# Mutating a minibinder against a MoaF-related protein

The target is a MoaF-related domain-containing protein from Alphaproteobacteria, possibly a single domain of it.

Target sequence: MKAINAYHADGRSMTYTITGGATDGATGTVEYEWRHLPGGCFVISWQEGDGATVTHLDDFDAQRSLTFYTTPDRQFYRLEGSLKLSTI

Starting binder: NNVVFAPEIDYNEKVSEEDELESLMRELEEVQRQIDSFGKRIEEVKRSGSKESRRALEMMEFIYNSLKSFAVKLSKEIEELKKRLEKQQ

Predicted starting complex, target first:
Amino acid sequence: MKAINAYHADGRSMTYTITGGATDGATGTVEYEWRHLPGGCFVISWQEGDGATVTHLDDFDAQRSLTFYTTPDRQFYRLEGSLKLSTI
Amino acid sequence: NNVVFAPEIDYNEKVSEEDELESLMRELEEVQRQIDSFGKRIEEVKRSGSKESRRALEMMEFIYNSLKSFAVKLSKEIEELKKRLEKQQ
Repeated sequence: MKAINAYHADGRSMTYTITGGATDGATGTVEYEWRHLPGGCFVISWQEGDGATVTHLDDFDAQRSLTFYTTPDRQFYRLEGSLKLSTI
Repeated sequence: NNVVFAPEIDYNEKVSEEDELESLMRELEEVQRQIDSFGKRIEEVKRSGSKESRRALEMMEFIYNSLKSFAVKLSKEIEELKKRLEKQQ
């Protein structure tokens, strides 16, 4: 499973696209919040239209991401992956 | 809307069992390309002059600095590995 998280110039919205896995082809545009923590990691979070919550710890210094995903019916997923910039 | 950057996360772990030095050198080349292109993208967004983009630019500058930091660390790791391999000869 791969996710491409396209951040918009408005600094408020991003569009995610999922390839592979059970949610292949899933896409949506959300409003996100972020903070840059001491140590160079981003905490980025948003809520999806169905009420799901997503939190990322994106560490570009290490090229790794942690993702915490809670579904509207309270299933909880902890995901980890490699992090890189897509060509745009 | 105009996309300014797009991180990709690959949740399928891929383990390299091949030449560690070759893998690191390819990774450094890729990161250097990302640094160059992302720096140009930051300047393009700055030239557009939109105050809306200020928050996005702040995020982009943090990412840019992190990429440079990663490249420095990777360069050091490559040089250390080269020295170890030379001692094995």

All structures and binding outcomes here are computed predictions, not measurements.

## V3F + P7F + Y11W + M59R

How does the starting binder, the first incumbent, respond to three aromatics and an arginine?

Prediction: It binds far more weakly. No reliable complex emerges, so the cause is uncertain. Binder Met59 normally lies against target Tyr7, Trp34, Phe42 and Ile44, a hydrophobic patch probably unsuited to charge. Tryptophan also lacks the hydroxyl with which binder Tyr11 can hydrogen-bond to target Thr67.

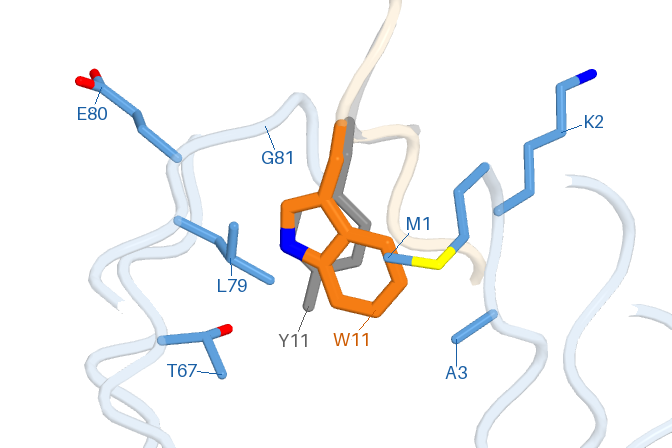
Y11W near target Met1, Thr67 and Leu79, with the old side chain gray, the new one orange and target residues blue. Throughout, dashed lines are the polar contacts of just the one model drawn; the text goes by what most predictions agree on, which may be fewer bonds.

## F5K + K73E

What follows from adding one charge and reversing another?

Prediction: The effect is strongly negative, with no dependable binding mode. Binder Phe5 ordinarily rests on target Tyr7, and binder Lys73 forms a salt bridge with target Asp61. Lost aromatic packing and repulsion between acids could each contribute.

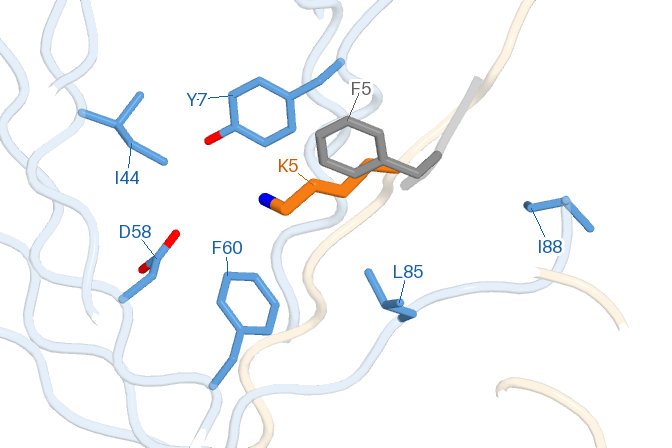
F5K near target Tyr7, Phe60 and Leu85.

## E8Q + Y11F + Q34L + F62W

How do these mostly conservative mutations fare?

Prediction: The variant is a poorer binder. Binder Gln8 loses the salt bridge to target Lys2, Phe11 the hydrogen bond to target Thr67, and Leu34 the hydrogen bond to target Leu85's backbone. Binder Trp62 keeps the same neighbours. Packing largely survives, so the polar losses may be responsible.

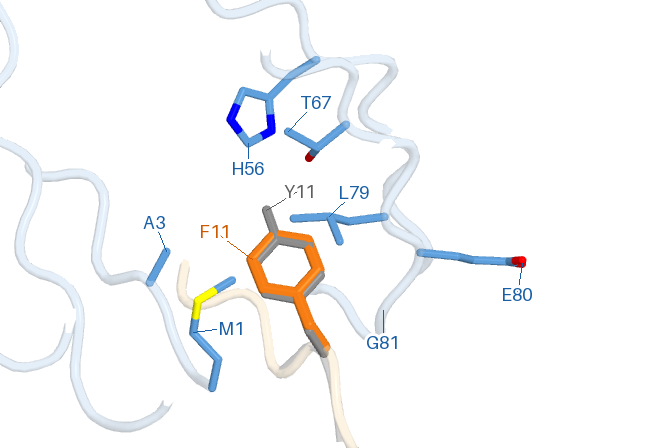
Y11F near target Met1, Thr67 and Leu79.

## Q34H + F38Y + R41L + F62E

What happens when both binder helices change?

Prediction: The combination is severely damaging, and the model cannot place it with confidence. Binder Phe62 normally meets target Trp34, His36 and Phe42, rings that probably suit glutamate poorly. The first-helix mutations, beside target Leu85 and Ile88, may share the blame.

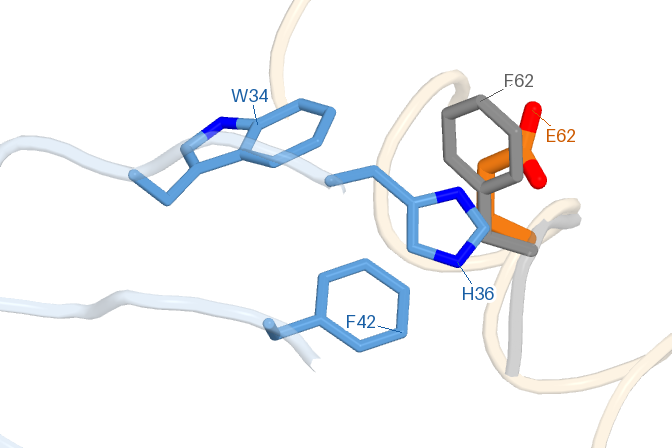
F62E near target Trp34, His36 and Phe42.

## A6Y + E52S + R55L

What comes of enlarging a strand residue and removing two charges?

Prediction: Binding is much weaker. Binder Tyr6 reaches additional neighbours, target Ile4, Ser86 and Ile88, yet extra contact does not secure a gain. Binder Leu55 still touches target Trp34 but cannot reproduce arginine's hydrogen bond to its backbone, one possible cost.

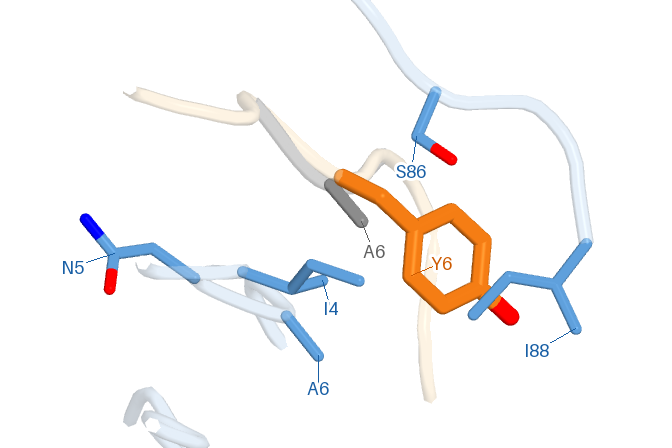
A6Y near target Ile4, Ala6, Ser86 and Ile88.

## Q34A + E58P + I63V

How does the binder take two smaller side chains and a proline?

Prediction: The effect is negative. Binder Ala34 drops the hydrogen bond to target Leu85, while Val63 stays against target Phe42 and Phe60. Binder Pro58 only grazes target Trp34, where glutamate packs, and may distort the second helix.

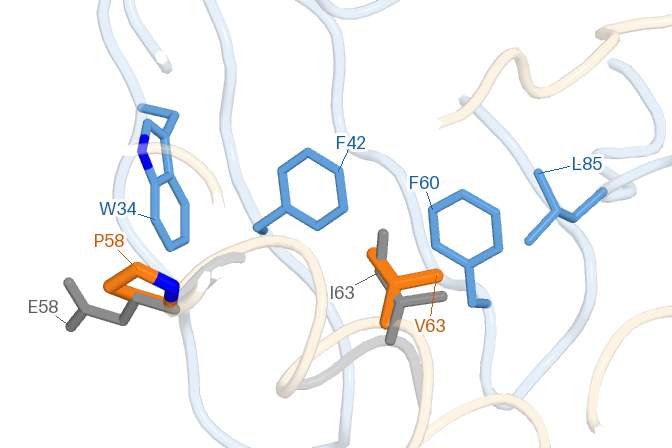
I63V and E58P near target Trp34, Phe42 and Phe60.

## F5H + I63F + F70N

Does redistributing the aromatic rings matter?

Prediction: The variant binds far more weakly and has no reliable placement. Histidine makes the binder's contact with target Tyr7 more polar, and phenylalanine may crowd binder Ile63's place against target Phe42 and Phe60. Neither explanation is isolated.

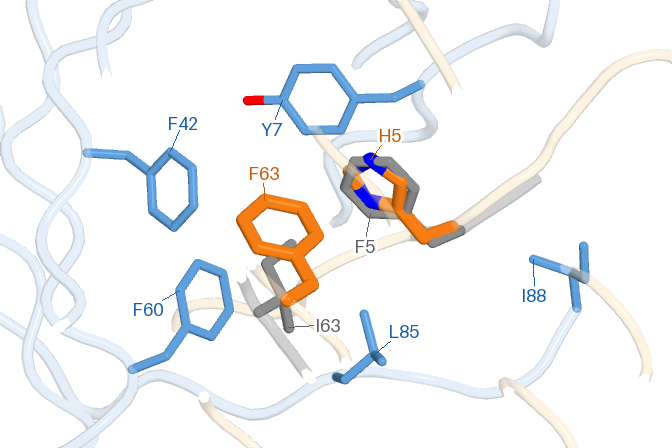
F5H and I63F near target Tyr7, Phe42 and Phe60.

## P7A + S66A

What do two alanines do?

Prediction: They are advantageous, and this variant becomes the incumbent. Binder Ala7 keeps the backbone pairing with target Asn5 and the contact with target Phe60, though it leaves target Tyr7. Binder Ala66 gives up a hydrogen bond to target Asp61, while binder Leu67 gains target Leu85. Plausibly, the strand pairs more easily without proline, and alanine steadies the helix.

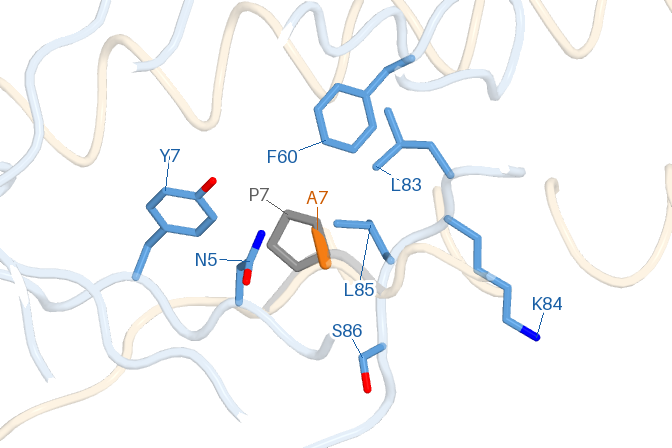
P7A near target Asn5, Tyr7 and Phe60.

## A7P + D10V + F70Q

What if proline returns with two other mutations?

Prediction: This is a poorer binder than the incumbent. Binder Pro7 regains target Tyr7, Val10 keeps aspartate's contacts, and Gln70 hydrogen-bonds to target Asp61's backbone. However, binder Gln34 and Leu67 lose their interactions with target Leu85. The result fits a preference for alanine at binder position 7 without proving it.

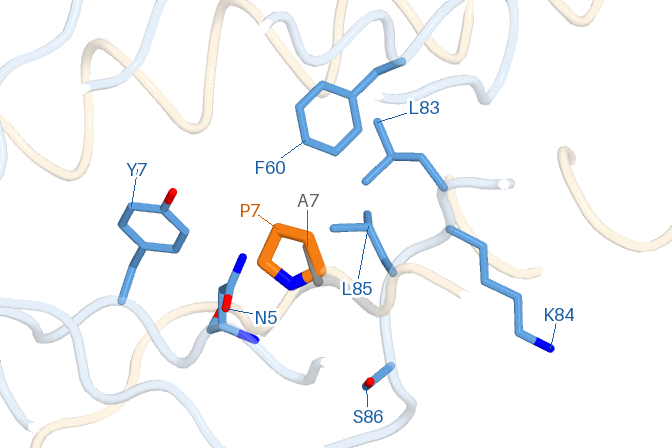
A7P near target Asn5, Tyr7 and Phe60.

## V3P + I9V + E27D

How does an N-terminal proline fare alongside two shortened side chains?

Prediction: The variant binds more tightly and takes over as incumbent. Binder Pro3 extends valine's contact with target Ala6 to His8 and Ile88, perhaps also stiffening the loop. Binder Val9 retains its backbone pairing but loses target Leu83, and Asp27 has no lasting target contact. The salt bridge from binder Glu8 to target Lys2 disappears, so it seems dispensable.

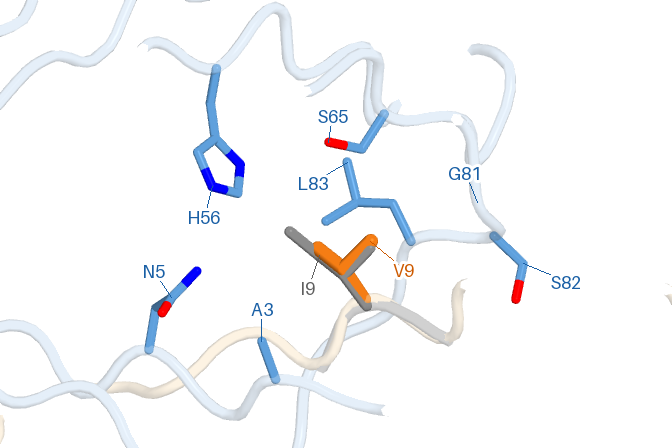
I9V near target Ala3, Ser65, Gly81 and Leu83.

## N2P + I63V + L67S

What about another proline, with two smaller second-helix residues?

Prediction: The combination is damaging. Binder Pro2 remains peripheral, and Val63 still meets target Phe42 and Phe60. Binder Ser67 largely surrenders leucine's packing against target Phe60 and Leu85. A small polar group probably covers these hydrophobic residues poorly.

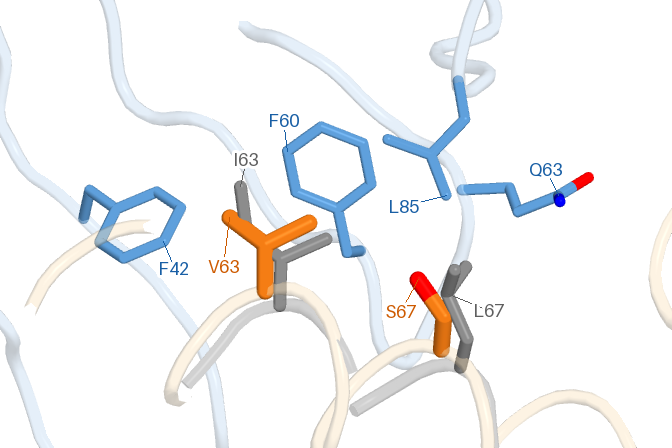
I63V and L67S near target Phe42, Phe60 and Leu85.

## Q34A + A56I + F70G + L74N

What results from enlarging one helical residue while changing three others?

Prediction: A better binder results and becomes the incumbent. Binder Ile56 packs against target Ala9 and Gly11, which alanine only brushes, a plausible source of the gain. Binder Ala34 and Gly70 relinquish most contact around target Leu85 and Asp61, respectively, so Gln34 and Phe70 appear nonessential. Binder Asn74 makes no steady target contact.

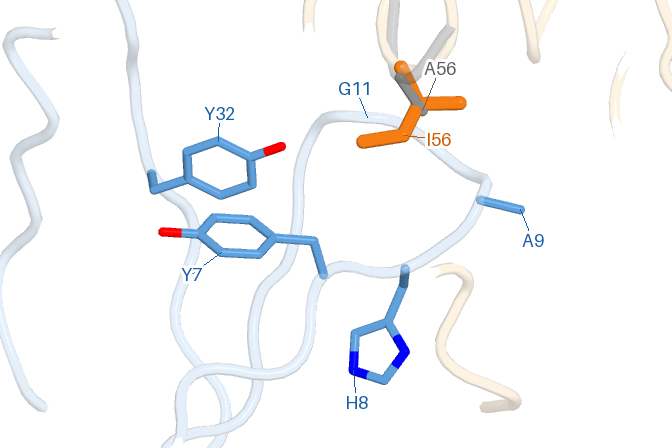
A56I near target Ala9 and Gly11.

## N2P + R33A

How does N2P behave with a different partner?

Prediction: The pair is tolerated, with little change, and the incumbent stays. Binder Pro2 just skims target His8, and binder position 33 lacks steady target contact either way. This suggests that the earlier loss with N2P owes more to I63V or L67S.

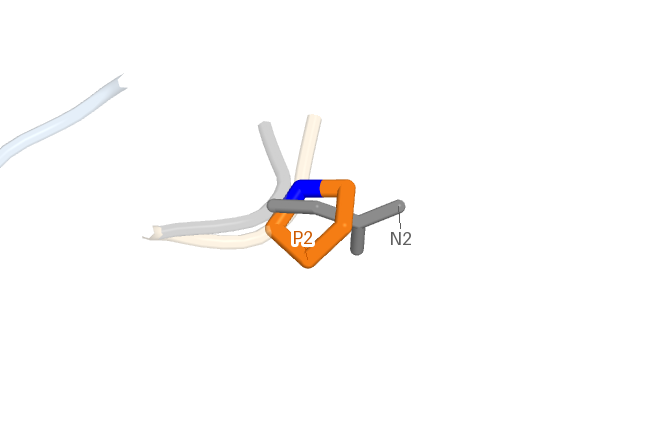
N2P, with no target residue close enough to draw.

## S23H + M59F

What happens with rings at these two helical positions?

Prediction: Binding is about the same, so neither mutation is kept. Binder His23 has no steady target partner. Binder Phe59 retains methionine's contacts with target Tyr7, Trp34, Phe42 and Ile44, though not Tyr32. The patch apparently accepts either hydrophobic side chain.

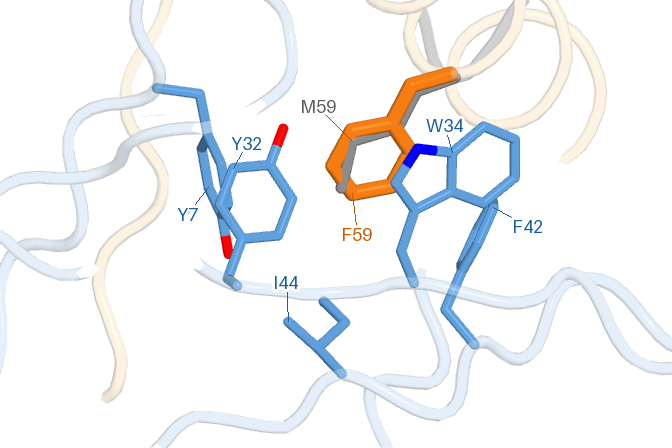
M59F near target Tyr7, Tyr32, Trp34, Phe42 and Ile44.

## D10E + I56Y

How do a longer acid and a larger side chain compare with the incumbent?

Prediction: They bind much more weakly. Binder Glu10 loses packing on target Lys2, and Tyr56 loses target Gly11. Neighbouring binder Arg55 also lets go of target Trp34, suggesting that tyrosine is too bulky here. New salt bridges elsewhere do not compensate.

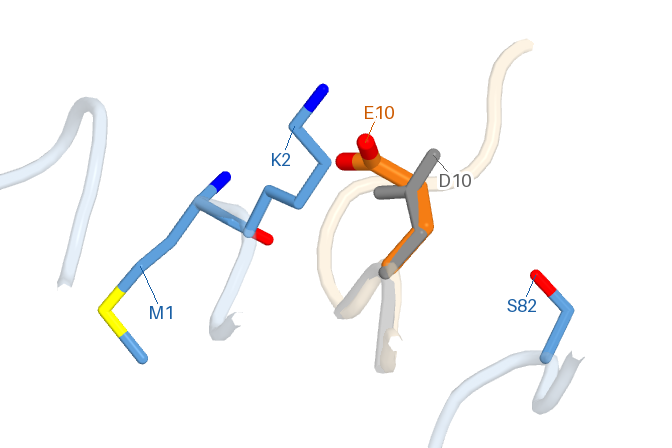
D10E near target Met1, Lys2 and Ser82.

## F5R + E8S + N12R + E52L

What follows from adding two arginines and removing two acids?

Prediction: The effect is strongly negative. Binder Arg5 and Ser8 preserve backbone pairing, but Ser8 stops packing on target Lys84, and Arg12 loses asparagine's hydrogen bond to target Met1. Binder Leu52 gains packing on target Ala9. The added positive charge may sit badly near target Lys2 and Lys84.

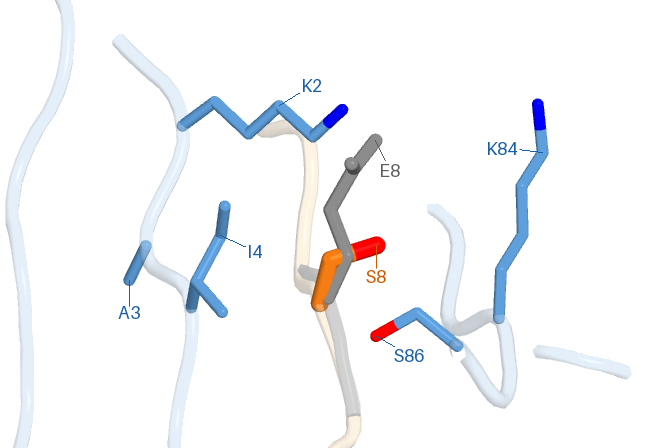
E8S near target Lys2, Ile4 and Lys84.

## F5L + E8L + E58D + S69F

How do two strand leucines fare with these helical mutations?

Prediction: The variant binds more weakly, leaving the incumbent in place. Binder Leu5 still touches target Tyr7, and Asp58 still touches target Trp34. Binder Leu8 trades target Ile4 for Lys2, while Phe69 forfeits serine's hydrogen bond to target Asp61. Either exchange could matter.

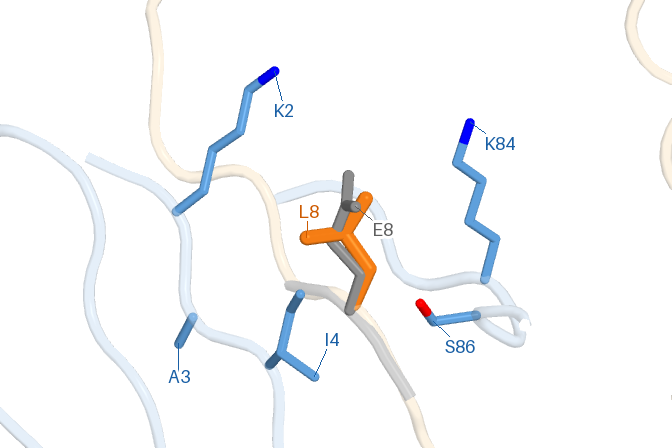
E8L near target Lys2, Ile4 and Lys84.

## What the target favors

The best design carries V3P + P7A + I9V + E27D + Q34A + A56I + S66A + F70G + L74N. It is predicted to bind far more tightly than the start, with a confidently modelled interface.

Final binder: NNPVFAAEVDYNEKVSEEDELESLMRDLEEVQRAIDSFGKRIEEVKRSGSKESRRILEMMEFIYNALKSGAVKNSKEIEELKKRLEKQQ

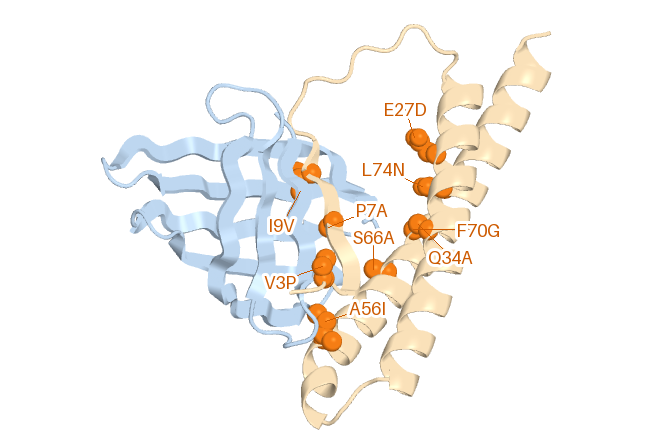
The final complex, with the target pale blue, the binder pale orange and side chains that differ from the start as orange spheres.

The predictions favor a binder strand whose backbone pairs with the target on both sides, along Met1 to Tyr7 and Ser82 to Ser86. Compact residues suit binder positions 6, 7 and 9, with Pro3 just before the strand. Binder Phe5 covers target Tyr7, while binder Tyr11 combines packing with a hydrogen bond to target Thr67. Every variant replacing Phe5, Glu8 or Tyr11 is a poorer predicted binder, though always with other mutations present.

On the binder's second helix, the predictions favor Ile56 beside target Ala9 and Gly11, methionine or phenylalanine at 59, and hydrophobic Phe62, Ile63 and Leu67 over the surface formed by target Trp34, Phe42, Phe60 and Leu85. Polar partners belong at the margins: binder Arg55 for target Trp34's backbone, and binder Ser69 and Lys73 for target Asp61.

Because the mutations come in groups, these preferences are inferences. The predictions argue against charge on the hydrophobic patch, an acid facing target Asp61, tyrosine at binder position 6 or 56, and proline within the binder's pairing strand or second helix.